User: The target is a DUF1844 domain-containing protein from an Acidobacteriota bacterium, and the binder is an antibody Fv. Numbering runs sequentially along each chain.
Target sequence: MADQPQITFTLFVLSLAASAEIHLGSLPPPGSDKPQPPNLKAASHLIEVLAMLKDKTSGNLDEDEERRVDSVLYDLRLRFVEASGGEKRVVEP
Starting design, H: then L: VH: EVQLLESGGGLVQPGGSLRLSCAASGFNFDYYTMSWVRQAPGKGLEWVSAIEGLSGKTYYADSVKGRFTISRDNSKNTLYLQMNSLRAEDTAVYYCAKEDVKSETFDFWGQGTLVTVSS VL: DIVMTQSPDSLAVSLGERATINCKSSQSLYIKSRERYMLAWYQQKPGQPPKLLIYWASTRASGVPDRFSGSGSGTDFTLTISSLQAEDVAVYYCQQNVKTPYTFGQGTKVEIK

Predicted complex (target, then binder):
């Protein structure tokens, strides 16, 4: 029996993150085995949505929620820059 | 390859205004947080302001809030600092600095431009 | 604001000897989402802009010689130059990037004895 999971802030953040990763070419879309070419406009839009959600929820998140949205934004921004071809040599010894 | 070149510094009277520019090249400017960091003569480093790449969200040190405005023009790969109501304590070399996404530190700095606020 | 305090203010070291610079923060620099201490070290040679040496308290930036190392945790951090070279004469700054305003230590001037 497939139960409908409770919608939580963390699950919502993770769903938006997964959508951004599909647009970054890091994950294949549902029903496909292969990632698609990056759509940087769509990816950046979702990253901005997540940044806005973090800003609007400031002071209302528990410790795990705050850590999760911070981590998701950091990871997505890093992957965004890598997909754009712009940053790798700055952080590589 | 990454290059940051500040301009617009000079001598100005107290209460005056200046606009600093920082021309950026060698990276995808649009995606990176940029900062202004200043150094008064013979003194240490003081962070002044930052602007995020994608969101355009701005941040200011309390010492400049309400007087300075950071902005960017991504079509020109240029960072700006509008400085109004200048005071003697604003006298400094102003550096443009790029934030690295992974480390979240200032990995590249310009050569700086001198602002002198004096009667 | 997070206050960053360096010691000593200046340091004279013979060529080839060890230089040690301490940095103390007014609160922990650990960020759970990063699992890192958000502490950086910069070198500023006379007449030049600052240059990133160390990030995450102990990670050398690209192109930084092995003689530079960072250590520490919590609120107490150290930059070590294991064998001082003539080109290492500079002012060294620690910096926290935990939250705005980003703050620097007052600087430590390193000279040849």
């Amino acid at each position: 029996m497939a139960d409908q999971p409770q919608i939580t802030f963390t699950l919502f953040v993770l769903s938006l993150a997964a959508s951004a990763e599909i647009h970054l070419g890091s994950l294949p879309p549902p029903g496909s085995d292969k990632p698609q070419p990056p759509n940087l406009k769509a990816a950046s839009h979702l990253i901005e949505v997540l940044a806005m959600l973090k800003d609007k929820t400031s002071g209302n998140l528990d410790e795990d929620e705050e850590r999760r949205v911070d981590s998701v934004l950091y990871d997505l921004r890093l992957r965004f820059v890598e997909a754009s071809g712009g940053e790798k040599r700055v952080v590589e010894p | 390859e990454v290059q940051l070149l500040e301009s617009g510094g000079g001598l100005v009277q107290p209460g005056g205004s200046l606009r600093l520019s920082c021309a950026a090249s060698g990276f995808n400017f649009d995606y990176y947080t940029m900062s202004w960091v200043r150094q008064a003569p013979g003194k240490g480093l003081e962070w002044v302001s930052a602007i995020e790449g994608l969101s355009g969200k701005t941040y200011y040190a309390d010492s400049v809030k309400g007087r300075f405005t950071i902005s960017r023009d991504n079509s020109k790969n240029t960072l700006y600092l509008q400085m109004n109501s200048l005071r003697a304590e604003d006298t400094a070399v102003y550096y443009c600095a790029k934030e690295d996404v992974k480390s979240e530190t200032f990995d590249f700095w310009g050569q700086g431009t001198l602002v002198t606020v004096s009667s | 604001d997070i206050v960053m305090t360096q010691s000593p203010d200046s340091l004279a070291v013979s060529l080839g000897e060890r230089a040690t610079i301490n940095c103390k923060s007014s609160q922990s620099l650990y960020i759970k989402s990063r699992e890192r201490y958000m502490l950086a070290w910069y070198q500023q040679k006379p007449g030049q802009p600052p240059k990133l040496l160390i990030y995450w308290a102990s990670t050398r930036a690209s192109g930084v010689p092995d003689r530079f190392s960072g250590s520490g945790s919590g609120t107490d951090f150290t930059l070590t130059i294991s064998s001082l070279q003539a080109e290492d004469v500079a002012v060294y700054y620690c910096q926290q990037n935990v939250k705005t305003p980003y703050t620097f230590g007052q600087g430590t001037k390193v000279e040849i004895k």
What does the site offer?

Reply: It is mostly helical, with an oily patch (target Ile47, Leu78, Phe80, Val81) among charges: target Arg67, Arg77 and Arg89 are positive, Asp55, Glu63, Asp70 and Glu87 negative. In the starting design, H:Leu54 packs on target Phe80, H:Glu52 pairs with target Arg77, and L:Arg34 hydrogen-bonds to the backbone of target Asp70. Structures and binding outcomes here are all computational estimates drawn from predicted interfaces; none has been measured.

User: Trial 1 makes three edits in CDR-H3: H:aspartate 100 to tyrosine, H:lysine 102 to arginine and H:glutamate 104 to tyrosine. How does it fare?

Reply: It ranks far worse, so the starting design remains the working design. Before, H:Asp100 has no steady target contact, H:Lys102 makes a backbone hydrogen bond to target Tyr74, and H:Glu104 packs against that same tyrosine. Afterwards the model offers no placement it trusts, so the new contacts can't be read and the blame can't be divided.

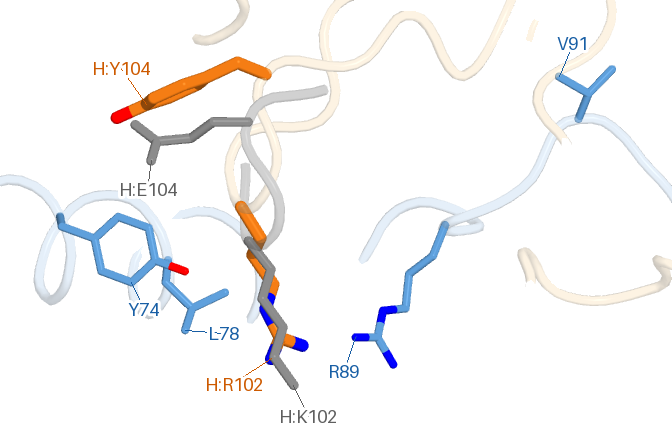
H:lysine 102 to arginine and H:glutamate 104 to tyrosine, with old side chains gray, new ones orange and target residues, including Tyr74 and Leu78, blue. Here and below, any dashes link polar atoms that lie close in one sampled model; only those that persist from model to model count as bonds in the text.

User: Trial 2 is a single edit in CDR-H2, H:leucine 54 to phenylalanine.

Reply: This ranks better and becomes the working design. Leucine packs on target Phe80 alone; phenylalanine reaches target Ser44, Ile47, Arg77 and Phe80. A larger aromatic side chain probably covers more of the oily patch, although H:Tyr31 gives up its packing on target Ser84.

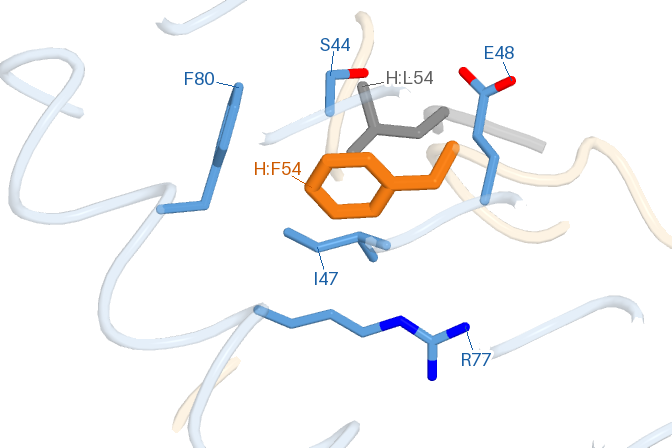
H:leucine 54 to phenylalanine, near target Ser44, Ile47, Arg77 and Phe80.

User: Trial 3 combines H:lysine 57 to asparagine in CDR-H2, H:lysine 102 to tryptophan in CDR-H3 and L:arginine 60 to isoleucine in CDR-L2.

Reply: The combination ranks far worse and is dropped. H:Lys57 had a salt bridge with target Asp55, which uncharged asparagine can't make, and H:Lys102 had its backbone bond to target Tyr74. L:Arg60 had no steady contact. With no trustworthy placement for the variant, the three edits can't be separated here.

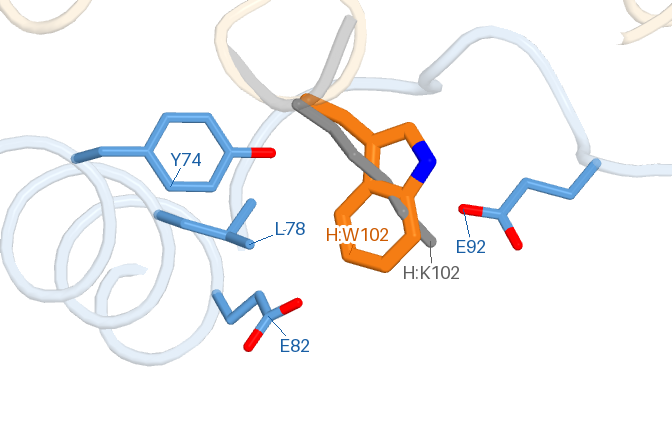
H:lysine 102 to tryptophan, laid onto the earlier design's pose near target Tyr74 and Leu78.

User: Trial 4 takes H:lysine 102 to tryptophan alone. What happens?

Reply: Alone, it still ranks far worse, and the working design stands. So this edit is damaging by itself in the predictions. The contacts don't say why: the bond to target Tyr74 comes from the backbone of residue 102, not its side chain, and the tryptophan version has no dependable pose. Its bulk may disturb the loop, but that is only a guess.

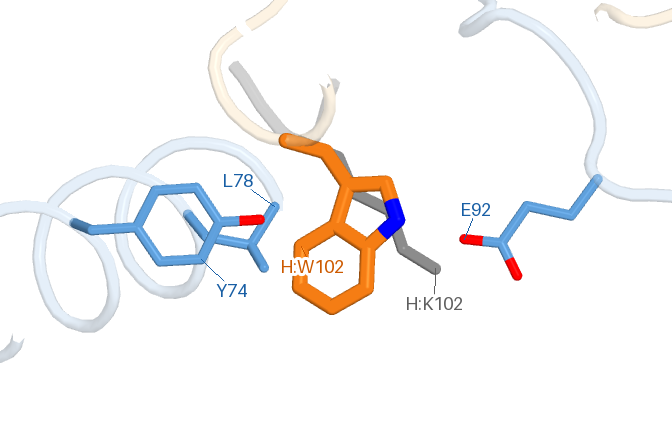
H:lysine 102 to tryptophan by itself, laid onto the earlier design's pose near target Tyr74 and Leu78.

User: Trial 5 puts a slimmer side chain there: H:lysine 102 to methionine.

Reply: That also ranks far worse, and is not kept. Methionine is flexible and far less bulky than tryptophan, so size alone is a poor explanation. What both lose is lysine's positive charge, yet no recorded side-chain contact shows that charge at work. The modelled complex again loses its confident placement.

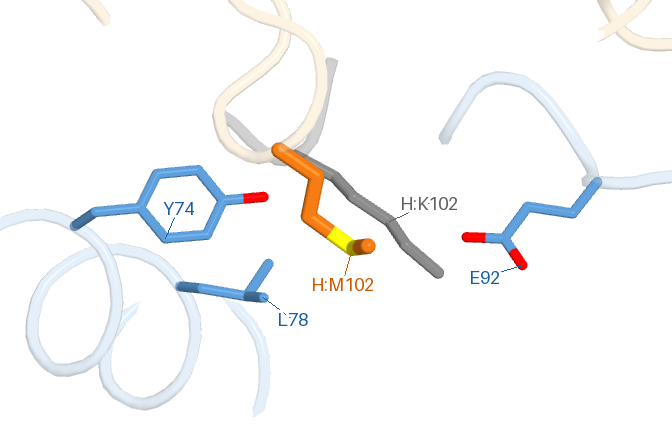
H:lysine 102 to methionine, laid onto the earlier design's pose near target Tyr74 and Leu78.

User: Trial 6 edits three hydrophobic or aromatic positions: H:phenylalanine 27 to asparagine and H:tyrosine 32 to serine in CDR-H1, plus H:valine 101 to tryptophan in CDR-H3.

Reply: It ranks far worse, leaving the working design unchanged. The originals pack on target Glu87 (H:Phe27), Val81 (H:Tyr32) and Arg77 with Leu78 (H:Val101). Two edits swap aromatic rings for small polar groups and the third adds bulk, any of which could hurt. No reliable pose is left to show which does.

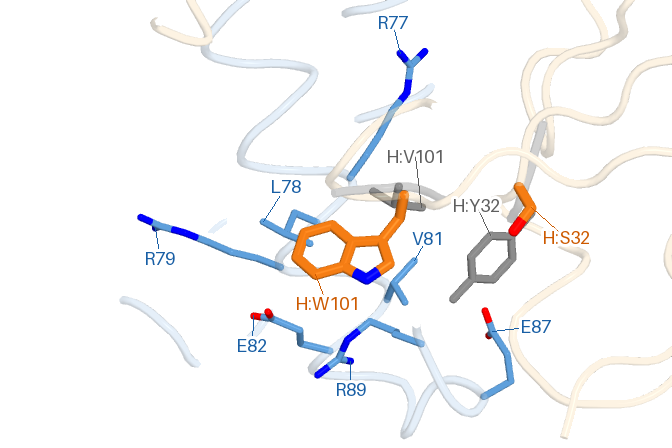
H:valine 101 to tryptophan and H:tyrosine 32 to serine, laid onto the earlier design's pose near target Arg77, Leu78 and Val81.

User: Trial 7 moves to the light-chain framework, with L:tyrosine 55 to methionine.

Reply: It ranks level with the working design, which is retained. Neither side chain holds a steady target contact, which fits the flat result. H:Lys102 gains some packing on target Leu78, without visible benefit.

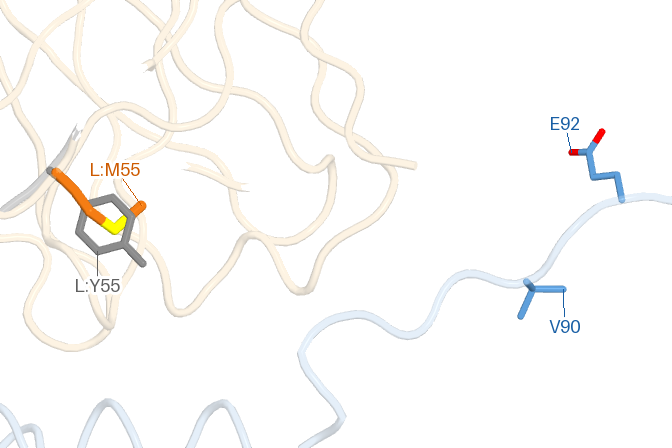
L:tyrosine 55 to methionine, with target Val90 and Glu92 nearby.

User: Trial 8 is H:phenylalanine 29 to leucine, in CDR-H1.

Reply: It ranks better and is carried forward. Neither residue steadily touches the target, so any help is indirect. A backbone-to-backbone hydrogen bond appears between H:Gly26 and target Arg89, perhaps because the loop settles differently, but the contacts don't establish that as the cause.

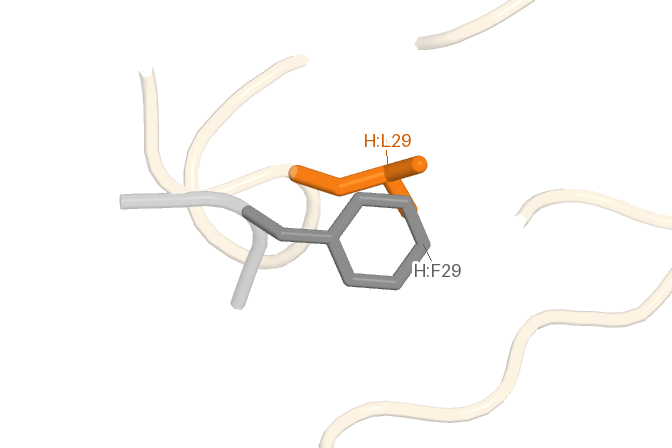
H:phenylalanine 29 to leucine, with no target residue close enough to be drawn.

User: Trial 9 has H:asparagine 28 to alanine and H:tyrosine 32 to histidine in CDR-H1, with H:serine 55 to glycine in CDR-H2.

Reply: Together they rank about the same, so the working design stays. H:Asn28 packs on target Arg89; alanine instead bonds to target Glu87 through its backbone. Histidine, still aromatic, keeps the packing on target Val81. Position 55 makes only glancing contact either way. H:Asp30 gains a salt bridge with target Arg89, so gains and losses may roughly cancel.

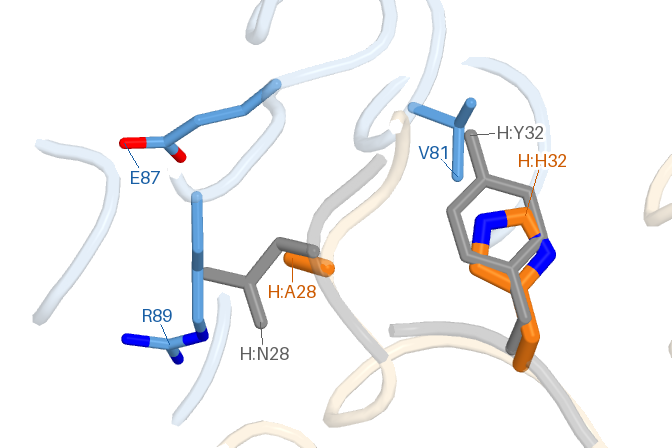
H:asparagine 28 to alanine and H:tyrosine 32 to histidine, near target Val81, Glu87 and Arg89.

User: Trial 10 is L:lysine 32 to serine, in CDR-L1.

Reply: No real change: it ranks about the same and isn't adopted. Lysine has a salt bridge with target Glu63 and packs on target Arg67, while serine only grazes Arg67. Losing an ion pair at so little predicted cost suggests this one adds little, perhaps because water competes for the charges.

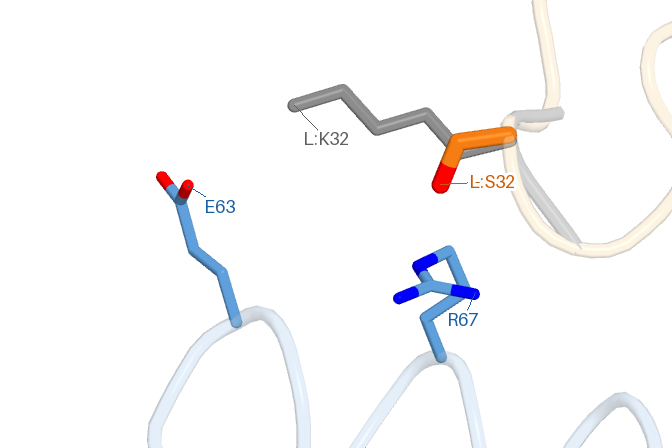
L:lysine 32 to serine, beside target Glu63 and Arg67.

User: Trial 11 is H:tyrosine 31 to valine, in CDR-H1.

Reply: The ranking barely moves, and the working design is kept. Both side chains pack on target Phe80, so a smaller hydrophobic group seems to suffice. Elsewhere H:Lys98 pairs with target Glu87, but H:Asp100 and H:Asp107 bring like charge near it, and the H:Gly26 bond to target Arg89 disappears.

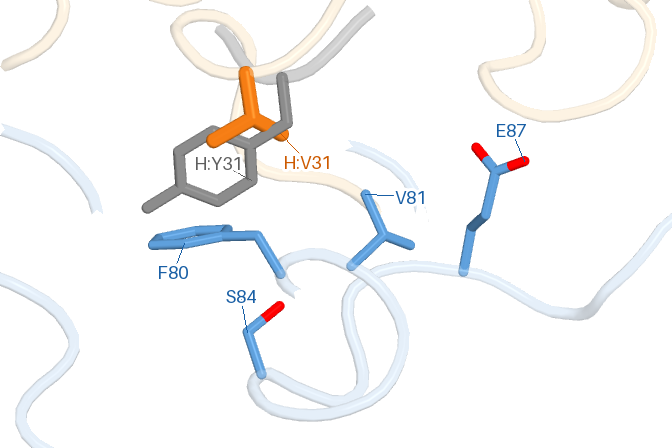
H:tyrosine 31 to valine, near target Phe80, Val81 and Ser84.

User: Trial 12 joins H:asparagine 28 to glutamate in CDR-H1, H:glycine 53 to alanine in CDR-H2 and L:isoleucine 31 to lysine in CDR-L1.

Reply: The trio ranks better and becomes the working design. H:Glu28 forms a salt bridge with target Arg89, where asparagine only packed; opposite charges suit each other. H:Ala53 touches target Arg77 as lightly as glycine did, and L:Lys31 comes loosely near target Asp70. H:Glu52 also gains packing on target Arg77, while the H:Gly26 bond is lost. No trial separates the three edits, so the credit stays shared.

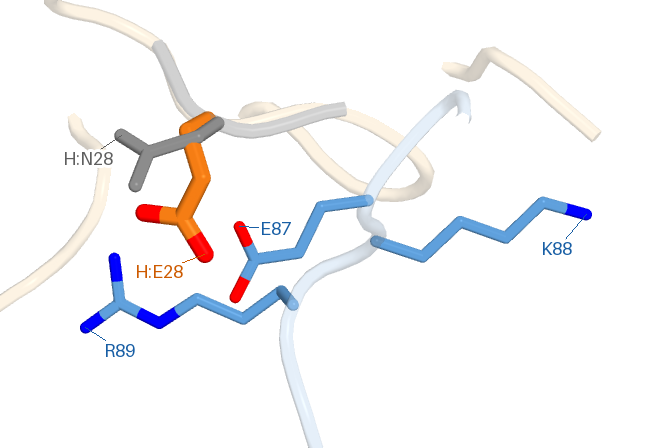
H:asparagine 28 to glutamate, near target Glu87, Lys88 and Arg89.

User: Trial 13 is L:arginine 34 to asparagine, in CDR-L1.

Reply: It ranks worse and is left out. Arginine has a salt bridge with target Asp70, a hydrogen bond to that residue's backbone, and packing on target Tyr74. Asparagine keeps only the packing, and L:Ser33 loses its own bond to Asp70. Losing the positive charge opposite an aspartate is the likely reason.

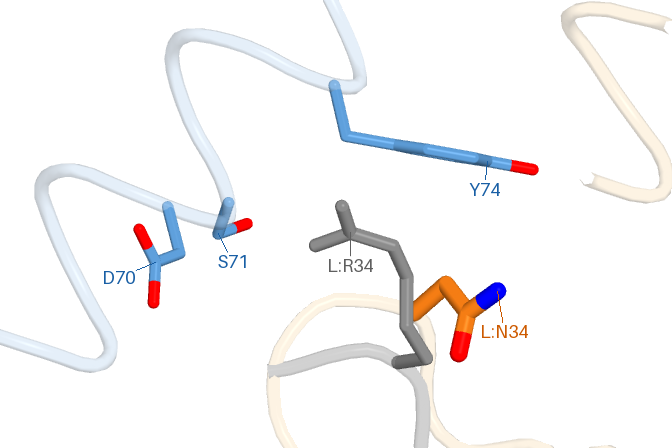
L:arginine 34 to asparagine, near target Asp70, Ser71 and Tyr74.

User: Trial 14 is H:phenylalanine 54 to leucine, which restores the starting residue in CDR-H2.

Reply: It ranks about the same, and phenylalanine stays. Leucine still packs on target Ile47 and Phe80 but loses Ser44 and Arg77, while H:Tyr31 regains target Ser84. The advantage seen for phenylalanine in trial 2 therefore seems to depend on the rest of the design.

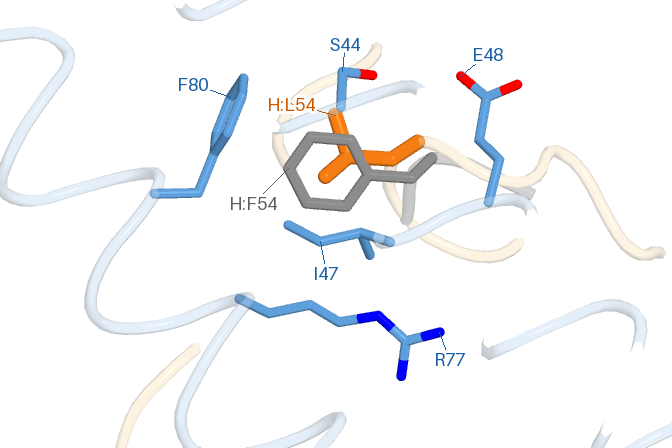
H:phenylalanine 54 to leucine, near target Ser44, Ile47, Arg77 and Phe80.

User: Trial 15 brings H:glutamate 52 to glutamine in CDR-H2 together with L:serine 33 to histidine and L:arginine 34 to isoleucine in CDR-L1.

Reply: The set ranks worse and is not carried forward. Glutamine has no charge to pair with target Arg77 and merely brushes it. L:His33 packs on target Asp70, Ser71 and Tyr74 but loses serine's hydrogen bond, and L:Ile34 keeps only the Tyr74 packing. Lost charge pairing is a plausible cause, though the edits can't be told apart.

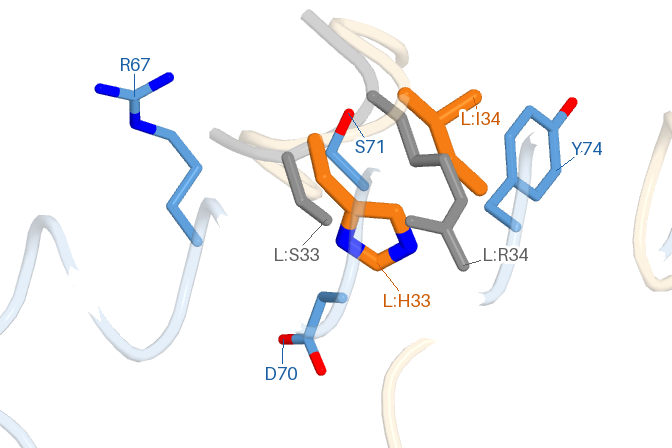
L:serine 33 to histidine and L:arginine 34 to isoleucine, near target Arg67, Asp70 and Tyr74.

User: Trial 16 is L:arginine 34 to tyrosine.

Reply: It ranks far worse, and arginine remains. Tyrosine still packs on target Tyr74 but makes neither arginine bond to target Asp70; L:Ser33 and H:Glu104 lose contacts too. Aromatic packing evidently doesn't make up for the missing charge in the predictions.

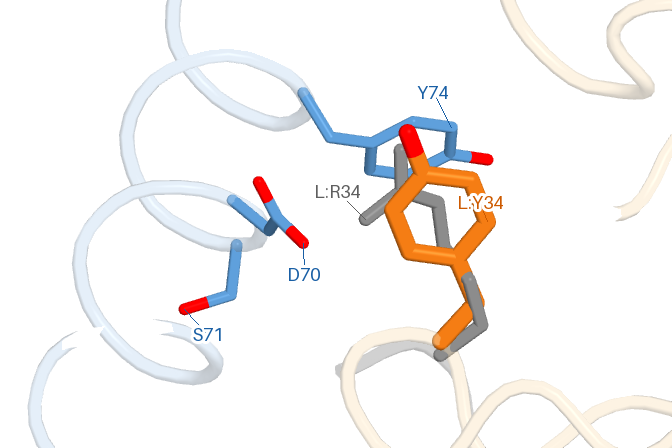
L:arginine 34 to tyrosine, near target Asp70, Ser71 and Tyr74.

User: Trial 17 has H:glycine 26 to arginine in CDR-H1, H:glutamate 52 to methionine in CDR-H2 and L:arginine 34 to alanine in CDR-L1.

Reply: It ranks far worse, so the working design holds. H:Arg26 only skims target residues 87 to 90, among them positively charged Lys88 and Arg89. H:Met52 and L:Ala34 have no steady contact, so the salt bridges to target Arg77 and Asp70 both go. Their loss probably matters, but the shares are unknown.

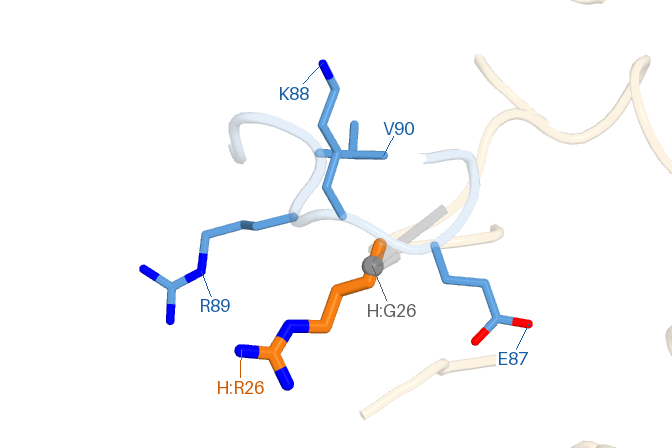
H:glycine 26 to arginine, near target Glu87, Lys88, Arg89 and Val90.

User: Which design is best overall?

Reply: The one from trial 12, which ranks far better than the start. It carries H:Phe54, H:Leu29, H:Glu28, H:Ala53 and L:Lys31.
Final design, H: then L: VH: EVQLLESGGGLVQPGGSLRLSCAASGFELDYYTMSWVRQAPGKGLEWVSAIEAFSGKTYYADSVKGRFTISRDNSKNTLYLQMNSLRAEDTAVYYCAKEDVKSETFDFWGQGTLVTVSS VL: DIVMTQSPDSLAVSLGERATINCKSSQSLYKKSRERYMLAWYQQKPGQPPKLLIYWASTRASGVPDRFSGSGSGTDFTLTISSLQAEDVAVYYCQQNVKTPYTFGQGTKVEIK

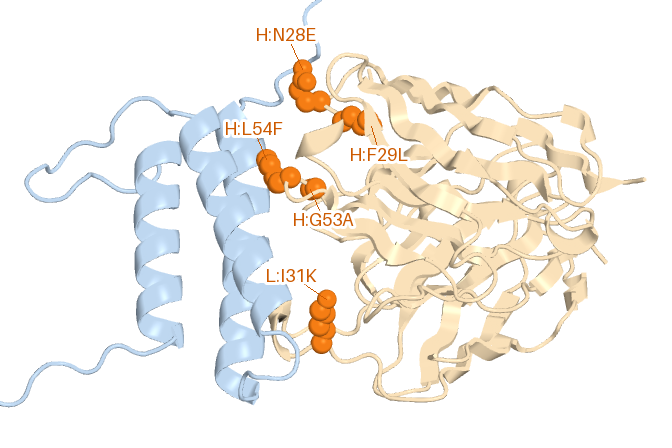
The whole final complex, with the target pale blue, the binder pale orange and the side chains that differ from the start as orange spheres.

User: So what does this target want from a binder?

Reply: The predictions favor oily contact framed by matched charges. On the heavy chain, position 54 wants a hydrophobic side chain against target Ile47 and Phe80; phenylalanine helps at first, but leucine later does about as well. Position 31 can be tyrosine or valine, and position 32 tolerates tyrosine or histidine against target Val81.

For charge, L:Arg34 is the clearest need: asparagine and tyrosine each fail alone, and both lose its bonds to target Asp70. Keeping H:Glu52 opposite target Arg77 looks wise, though its replacements were only tried alongside other edits. H:Glu28 suits target Arg89, with the same caution. Not every salt bridge counts equally, since L:Lys32 can become serine at little predicted cost.

Keep H:Lys102: tryptophan and methionine each rank far worse alone, for reasons the contacts leave open. Avoid stripping charge from L:34, and be wary of bundling changes in CDR-H3, where the predicted pose is easily lost.